# Side-chain preferences in a nanobody against a bacterial monooxygenase

The target is a bacterial protein annotated as an antibiotic biosynthesis monooxygenase, possibly a single domain of it. The site spans helices and short loops, where a hydrophobic patch lies among charged and polar side chains, many of them acidic.

Target sequence: MHAVIRHYRGNAQFFDELERRTDEVEQVIRGVPGFVNYVLVRTADGGFSVGVYQDKAGTDESTRVAADWVRQNLPQLTVSPPEVIEGGVILHLGG

Starting nanobody (VHH): DVQLVESGGGLVQAGGSLRLSCAASGFTESDKSIYWGRQAPGKGREWVSFINLDGGNTAYASSVKGRFTISRDNAKNTLYLQMNNLKPEDTALYYCAKLEVKSGGPLVYSWGQGTQVTVSS

Co-folded model of the target and the binder:
């Protein structure tokens, strides 16, 4: 399993749109092969996501499709590329 | 529009091998998400394997890990699936698919017609 954090700084309007369109976000993220788990988190000055996929190819693909979704669906917003932090999953607990 | 043409399917005995090809047209280098999937009779579609363009990172469904190998020839816009040690449960229509993000809509798979793989005991 592999995990990716995508951290988006300083665009509250971006996260306002994400909150309105969570059904679309879900479809995009679940549609990437190897999907395991995902959270999308708003913070005081933006937000971040954590995605878990079976392999690194899945987390890489999720990052690509997320960027494509923003480009296709929010072209009027200036959304900087996220800071990407990724690694192999050592422990995965549900519950 | 992207067009995907699968080939290389056929009838093979259990333990045998086949190599599938997916020829893609209408692609640019930015169309980087081509997958292999399959559909067994009476079952839903399942993903089998994919490879990302940049690093050759590969992913496999657990049912095919260690037996199937995905590769890509970017110069020919062709995706390959080498299938070894085939089992009767691998019998399915195999197709390649493109994953697209559309404005205001869901994630869309565009797929080819498929190539039949039949594994006999």
């Amino acid at each position: 399993m592999h995990a990716v954090i995508r951290h988006y700084r300083g665009n509250a309007q971006f996260f306002d749109e994400l909150e309105r369109r969570t059904d679309e976000v879900e479809q995009v993220i679940r549609g990437v092969p190897g999907f395991v788990n995902y959270v999308l988190v708003r913070t005081a000055d933006g937000g971040f996501s954590v995605g878990v996929y079976q392999d690194k190819a899945g987390t890489d693909e999720s990052t690509r499709v997320a960027a494509d979704w923003v480009r296709q669906n929010l072209p009027q917003l200036t959304v900087s590329p996220p800071e990407v932090i990724e690694g192999g999953v050592i422990l995965h607990l549900g519950g | 529009d992207v067009q995907l043409v699968e080939s290389g399917g056929g009838l093979v005995q259990a333990g045998g091998s086949l190599r599938l090809s997916c020829a893609a047209s209408g692609f640019t280098e930015s169309d980087k998400s081509i997958y292999w999937g399959r559909q067994a009779p009476g079952k839903g579609r399942e993903w089998v394997s994919f490879i990302n363009l940049d690093g050759g990172n590969t992913a496999y469904a657990s049912s095919v890990k260690g037996r199937f190998t995905i590769s890509r020839d970017n110069a020919k816009n062709t995706l390959y699936l080498q299938m070894n040690n085939l089992k009767p449960e691998d019998t399915a229509l195999y197709y390649c698919a493109k994953l697209e993000v559309k404005s205001g809509g869901p994630l869309v798979y565009s797929w080819g017609q498929g190539t039949q793989v039949t594994v006999s005991s």

All structures and effects come from computational prediction, and none has been confirmed by experiment. Numbering is sequential along each chain and follows no antibody scheme.

In the starting design, binder Y35, W47 and F50 gather around target P33, while binder S33 and Y35 hydrogen bond to target E61. CDR2 meets target D55 through E61, and CDR3 covers target V28, V32 and W69. Each mutant is made from the running best, initially the starting design, and compared with it.

## Contacts across the three CDRs

The F50T and V101I mutant underperforms in silico. Binder F50 in CDR2 lies against target P33, A57, G58 and E61, and binder V101 in CDR3 against target D68 and W69. Threonine probably covers less surface than the ring, and isoleucine may crowd its neighbors. The mutant has no reliably predicted pose, and neither change can be singled out.

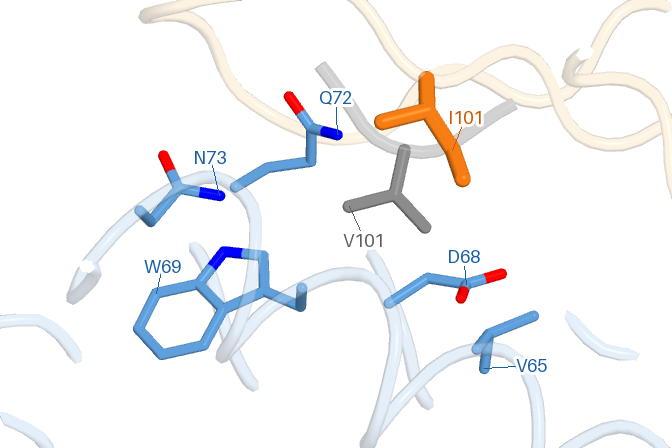
Binder V101I near target V65, D68, W69, Q72 and N73, with the old side chain gray, the new one orange and target residues blue. Dashes in these pictures mark polar contacts in a single prediction; some don't hold up in repeat predictions, and the text doesn't count them.

Combining S103F with Y109L lowers computed binding. In CDR3, binder S103 only grazes target Q72 and N73, whereas binder Y109 hydrogen bonds to the backbone of target G31. The new contacts are uncertain, but a leucine side chain cannot make that bond, and phenylalanine may be a poor match for the polar amides.

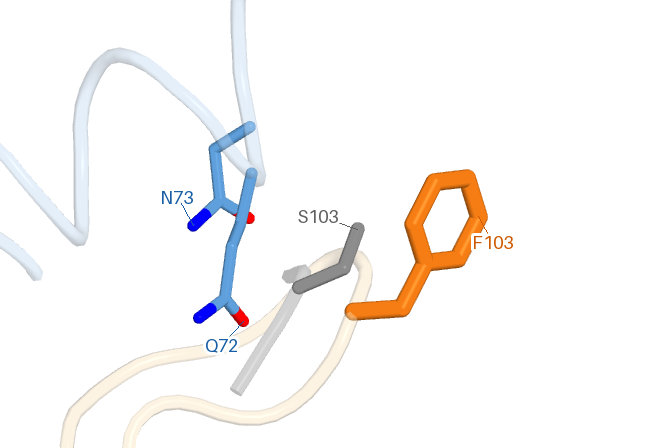
Binder S103F beside target Q72 and N73.

Y35H is predicted to be deleterious. The binder's CDR1 tyrosine both rests on target P33 and hydrogen bonds to target E61. The shorter histidine may be unable to do both at once, although the mutant cannot be placed well enough to check.

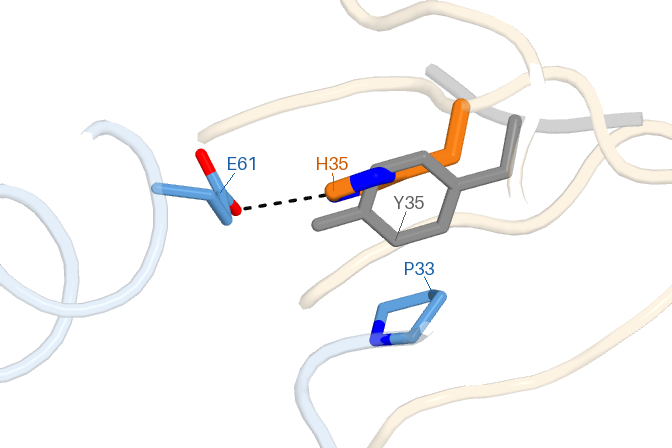
Binder Y35H with target P33 and E61.

The mutant carrying N52K and S103P is a poorer predicted binder. Both original residues make only slight contact, binder N52 with target A57 and D60, and binder S103 with target Q72 and N73. No dependable complex emerges, so the contacts explain little. Lysine may be too long for its place in CDR2, or proline may constrain CDR3.

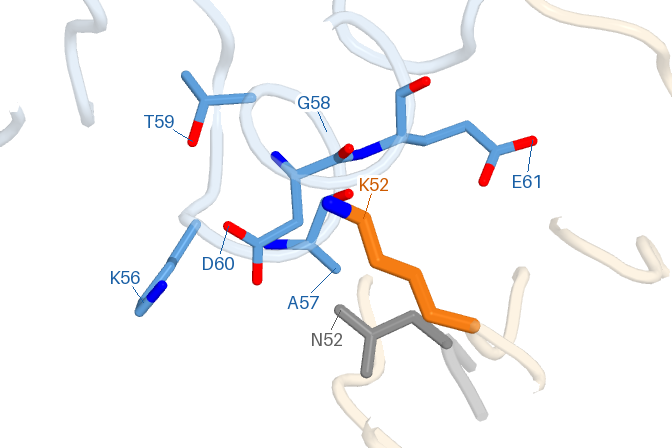
Binder N52K, laid onto the earlier design's pose, with target K56 through E61.

## Binder L99 and F50 beside the target's P33 loop

Together, L99T and V101R are computed to be unfavorable. Binder L99 contacts target V32, and binder V101 lies on target D68 and W69. Arginine could in principle pair with that aspartate, but no trustworthy pose supports this. Replacing two hydrophobic side chains with polar ones plausibly sacrifices packing.

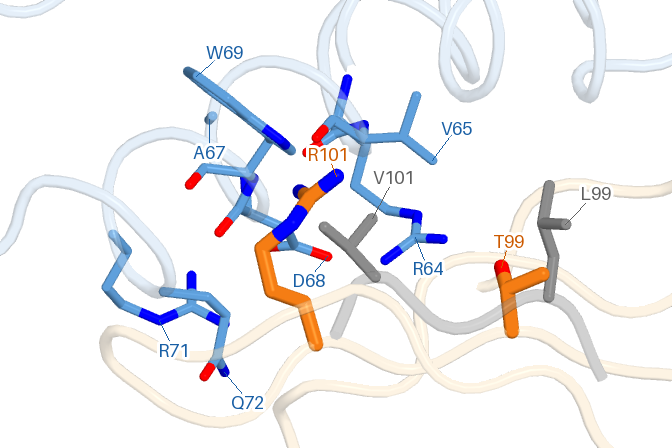
Binder V101R and L99T, laid onto the earlier design's pose, near target R64, V65, D68 and W69.

With L99W and K102E, computed binding goes down. Tryptophan adds considerable bulk where binder L99 meets target V32, and glutamate reverses the charge of binder K102, which only brushes target N73. Either crowding or added negative charge near an acidic site could be responsible, as the mutant's placement is unresolved.

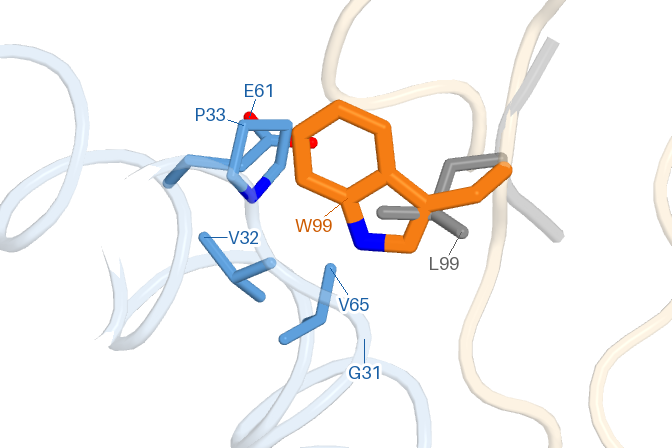
Binder L99W, laid onto the earlier design's pose, with target G31, V32, P33, E61 and V65.

F50Y underperforms in silico. It adds only a hydroxyl to the binder ring that covers target P33, A57, G58 and E61, yet the complex is not predicted with confidence. This closely packed spot may offer the hydroxyl neither room nor a suitable partner.

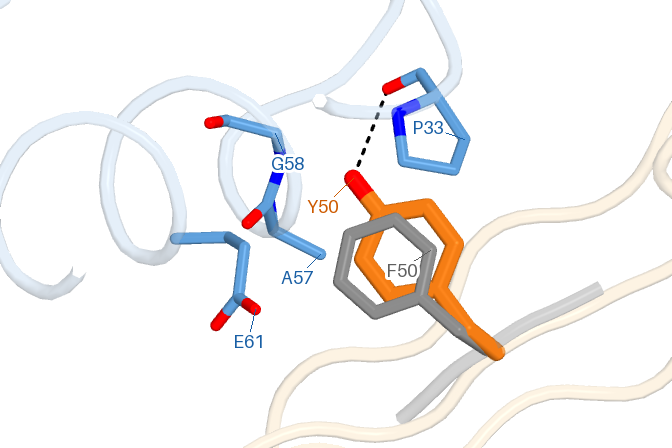
Binder F50Y with target P33, A57, G58 and E61.

F50R is predicted to be deleterious. Although target E61 is among the phenylalanine's neighbors, a positive charge here yields no convincing pose. Taken with the tyrosine result, this suggests that the surface around target P33 and A57 prefers a nonpolar ring. The starting design is still the running best.

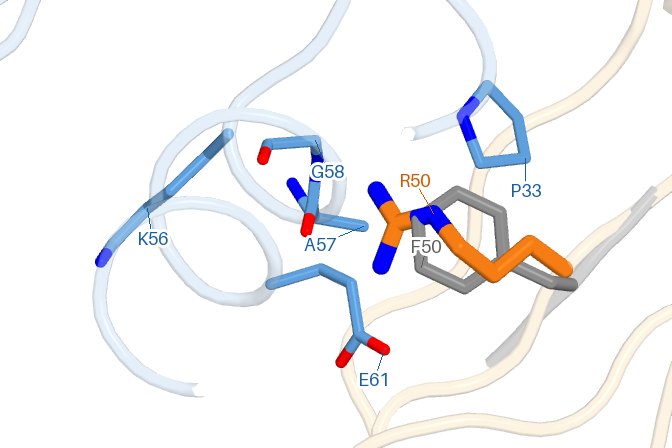
Binder F50R, laid onto the earlier design's pose, with target P33, K56, A57, G58 and E61.

## The CDR3 tip and the CDR1 and CDR2 flank

The S103R mutant outperforms the running best in silico and takes its place. Where serine only skimmed target Q72 and N73, binder R103 hydrogen bonds through its backbone to target Q72. Binder N52 also gains packing on target A57, as does binder L107 on target V65. Because the new bond uses the main chain, arginine may act indirectly, through loop shape or general attraction to the acidic surface.

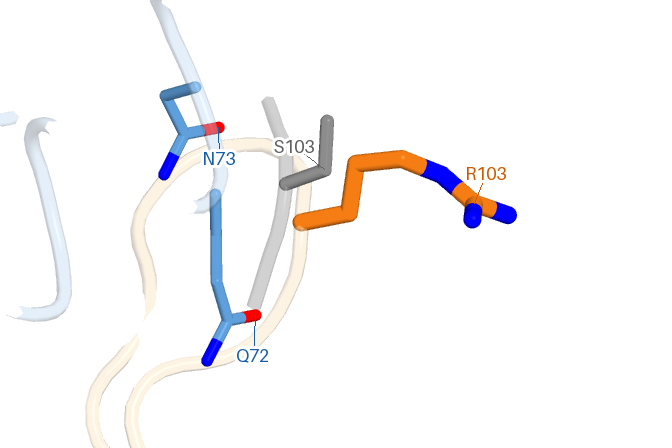
Binder S103R beside target Q72 and N73.

F50Y, now in the R103 background, gives a far poorer predicted binder. Binder F50 sits on target P33 and A57 in the running best, whereas the tyrosine mutant has no well-defined placement. The same direction in two backgrounds strengthens the inference that a hydroxyl fits badly here.

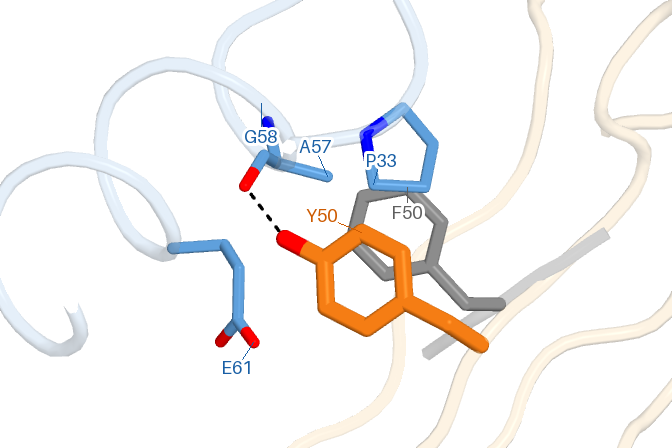
Binder F50Y among target P33, A57, G58 and E61.

K32Y is computed to be unfavorable. Binder K32 in CDR1 lies along target R64, a contact that the tyrosine hardly maintains. Binder W47 gains packing on target G34, evidently without compensating. The rigid ring may fit this edge less readily than a flexible chain.

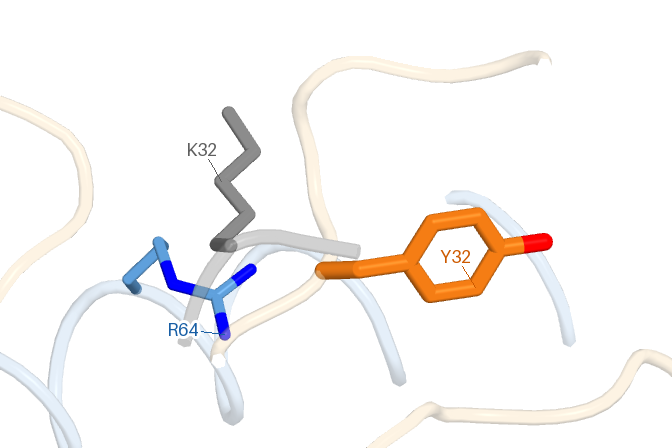
Binder K32Y beside target R64, with the old binder laid onto the new pose.

When R103E is paired with Y109F, computed binding falls sharply. The running best has hydrogen bonds from the binder R103 backbone to target Q72 and from binder Y109 to the target G31 backbone, while the mutant's contacts cannot be assigned. Phenylalanine lacks the tyrosine hydroxyl, and glutamate may be repelled by the acidic site, but their shares of the loss are unknown.

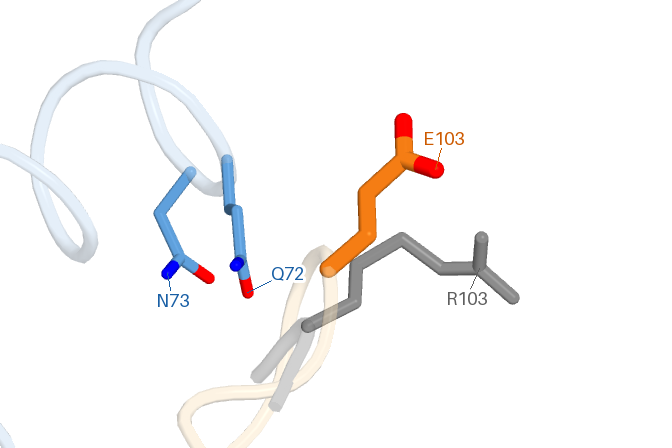
Binder R103E beside target Q72 and N73.

The K32E and K102S mutant underperforms in silico. Despite a charge complementary to target R64, binder E32 holds no lasting contact. Binder S102 gains a backbone hydrogen bond to target N73, which the lysine scarcely reached, and binder N52 bonds to target D60. These gains may be outweighed by the lost packing of binder K32 on target R64 and of binder L107 on target V65.

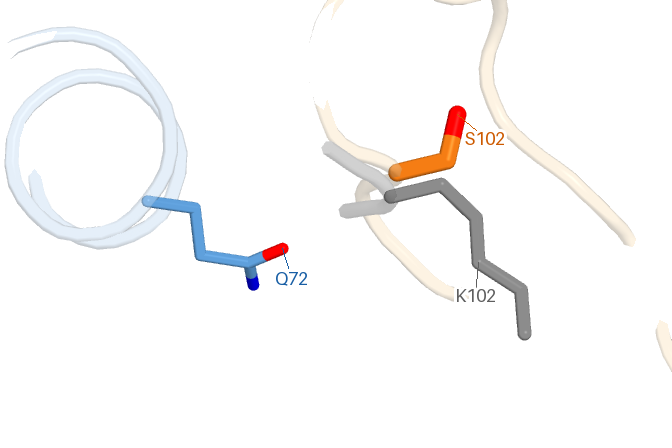
Binder K102S near target Q72.

N57E with R103A is predicted to be strongly deleterious. Binder N57 rests on target K56 and A57 and hydrogen bonds to target D60, so glutamate would probably set one acid against another. Alanine also removes the binder arginine whose backbone bonds to target Q72. With no credible pose, either explanation remains open, and the S103R mutant stays the running best.

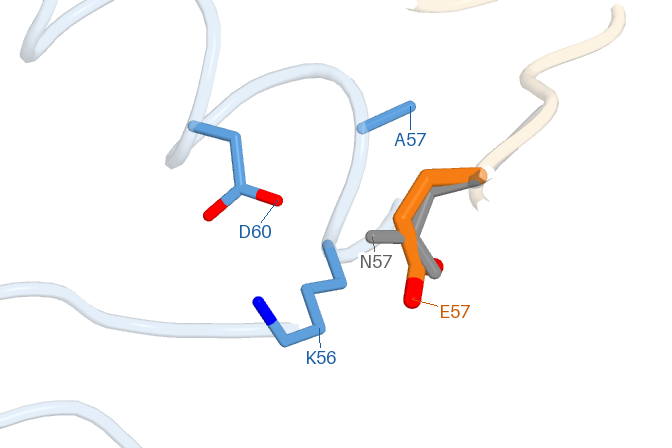
Binder N57E with target K56, A57 and D60.

## The target's E24–G31 helix and the wider interface

P106K and L107M together make a better predicted binder, and both are carried forward. Binder K106, like the proline, only grazes target Q27, and binder M107 keeps the leucine's contacts with target V28, G31 and V65.

The differences lie elsewhere. Binder N52 bonds to the target A57 backbone, and the backbones of binder K102 and G104 bond to target N73 and Q27, respectively. The bond from binder Y109 to target G31 is lost, so it appears dispensable here. Removing proline or introducing a flexible methionine may let CDR3 settle differently.

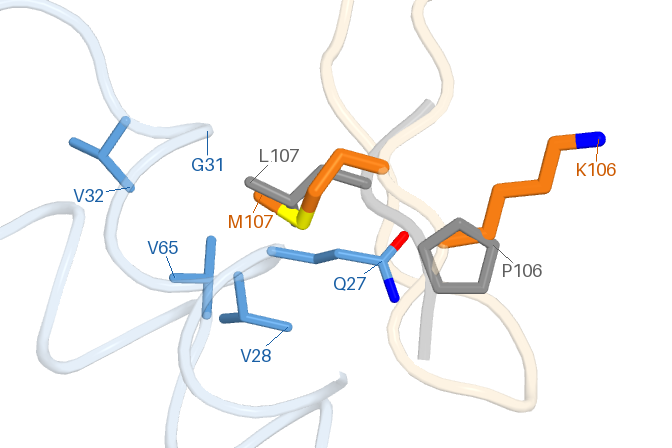
Binder L107M and P106K with target Q27, V28, G31, V32 and V65.

With K32G and G104R, computed binding goes up, and this mutant becomes the running best. Binder R104 retains the glycine's backbone bonds to target Q27 and N73 and adds packing against target E24, whose charge complements it. Binder G32 gives up the lysine's packing and has only faint contact with target E61 and R64. The arginine is a plausible source of the gain, but neither change is tested alone.

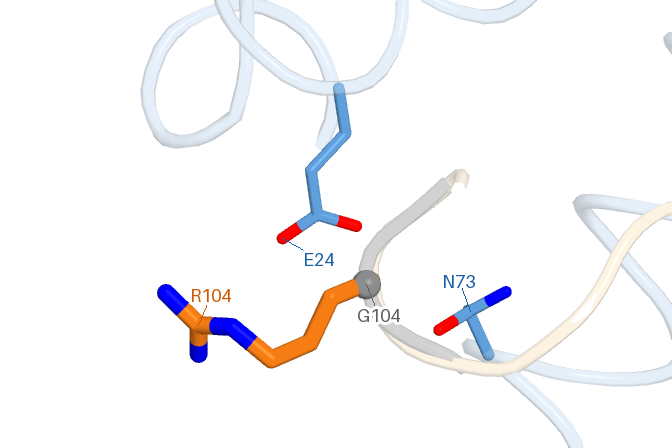
Binder G104R with target E24 and N73.

The D31I and N57E mutant underperforms by a wide margin in silico. Binder I31 loses the aspartate's marginal contact with target R64. Binder E57 still lies on target K56 and A57, but the hydrogen bond to target D60 gives way to a close approach of negative charges. Binder N52 also loses its bond to the target A57 backbone. Repulsion would fit both mutants containing N57E, though each carries a second change.

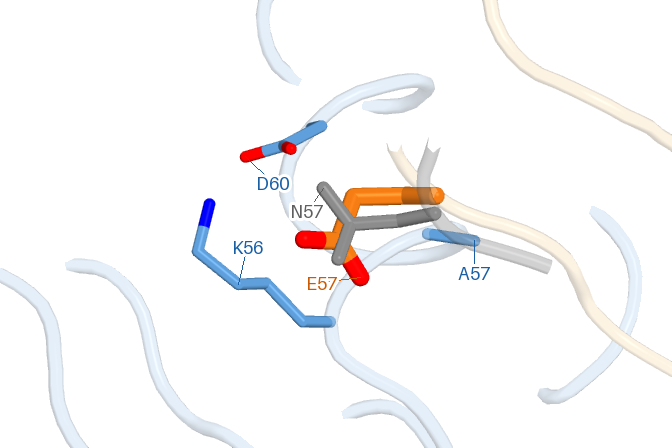
Binder N57E beside target K56, A57 and D60.

L99Q is computed to be highly unfavorable. In the running best, the backbone of binder L99 hydrogen bonds to target R64. Glutamine bonds instead to the backbone of target G31, and binder R104 loses its backbone bond to target Q27. A polar side chain here may shift CDR3. A preference for leucine's size and hydrophobicity would also fit the double mutants containing threonine and tryptophan.

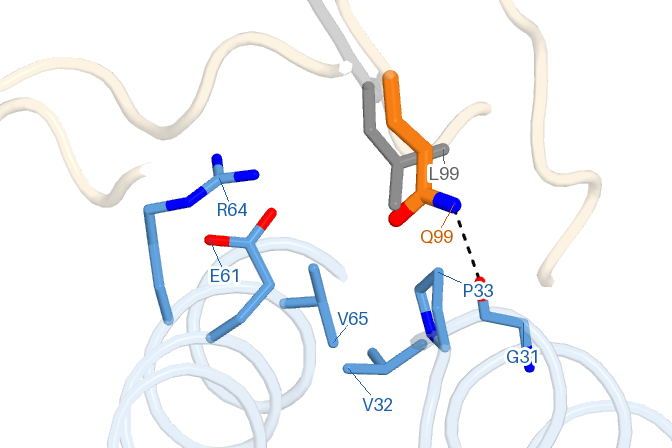
Binder L99Q with target G31, V32, P33, E61, R64 and V65.

Changing the binder by G32Q and G105S lowers computed binding. Binder Q32 remains only loosely in touch with target R64. Binder S105 turns the glycine's glancing contacts into packing on target E24 and a hydrogen bond to target Q27. However, the backbone bonds from binder K102 to target N73 and from binder R104 to target Q27 disappear. Glycine may permit a loop shape that serine disturbs, although G32Q could also contribute.

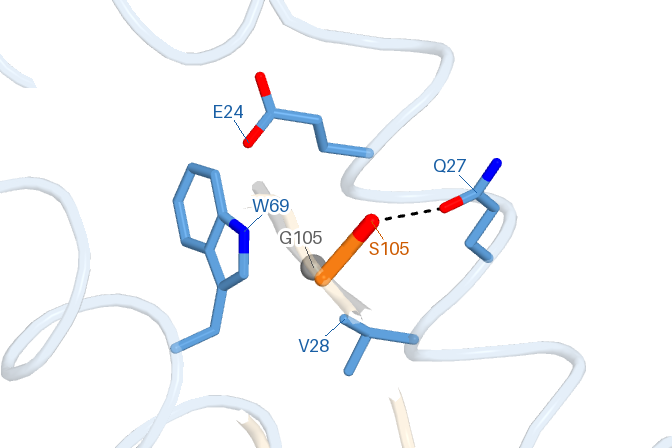
Binder G105S with target E24, Q27, V28 and W69.

## The interface as a whole

The overall best design carries K32G, S103R, G104R, P106K and L107M. It is a far better predicted binder than the starting design, and its interface is modelled with confidence.

Final nanobody: DVQLVESGGGLVQAGGSLRLSCAASGFTESDGSIYWGRQAPGKGREWVSFINLDGGNTAYASSVKGRFTISRDNAKNTLYLQMNNLKPEDTALYYCAKLEVKRRGKMVYSWGQGTQVTVSS

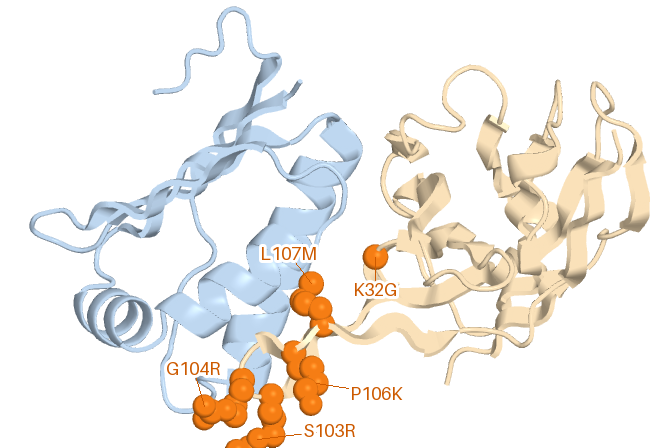
The final complex, with the target pale blue, the binder pale orange and the side chains that differ from the start as orange spheres.

The predictions favor an aromatic cluster of binder Y35, W47 and F50 around target P33, with tyrosine at 35 to reach target E61 and phenylalanine at 50. Beside it they favor small, neutral hydrogen-bonding residues: binder S33 for target E61, binder N52 for the target A57 backbone, and binder N57 for target D60.

In CDR3, the favored binder has moderately sized hydrophobic residues at 99, 101 and 107, the latter two covering target V28, V65 and W69. Its tip carries arginines at 103 and 104, keeps glycine at 105 and offers its backbone to target Q27 and N73. Among the adopted changes, only S103R is supported in isolation.

The clearest binder changes to avoid are tyrosine or arginine at 50, histidine at 35, glutamine at 99 and tyrosine at 32. Every mutant that adds a glutamate also fares worse in the predictions, especially at 57 or 103, though always alongside another change. A new hydrogen bond appears to be a poor trade when it costs existing packing or the backbone contacts of CDR3.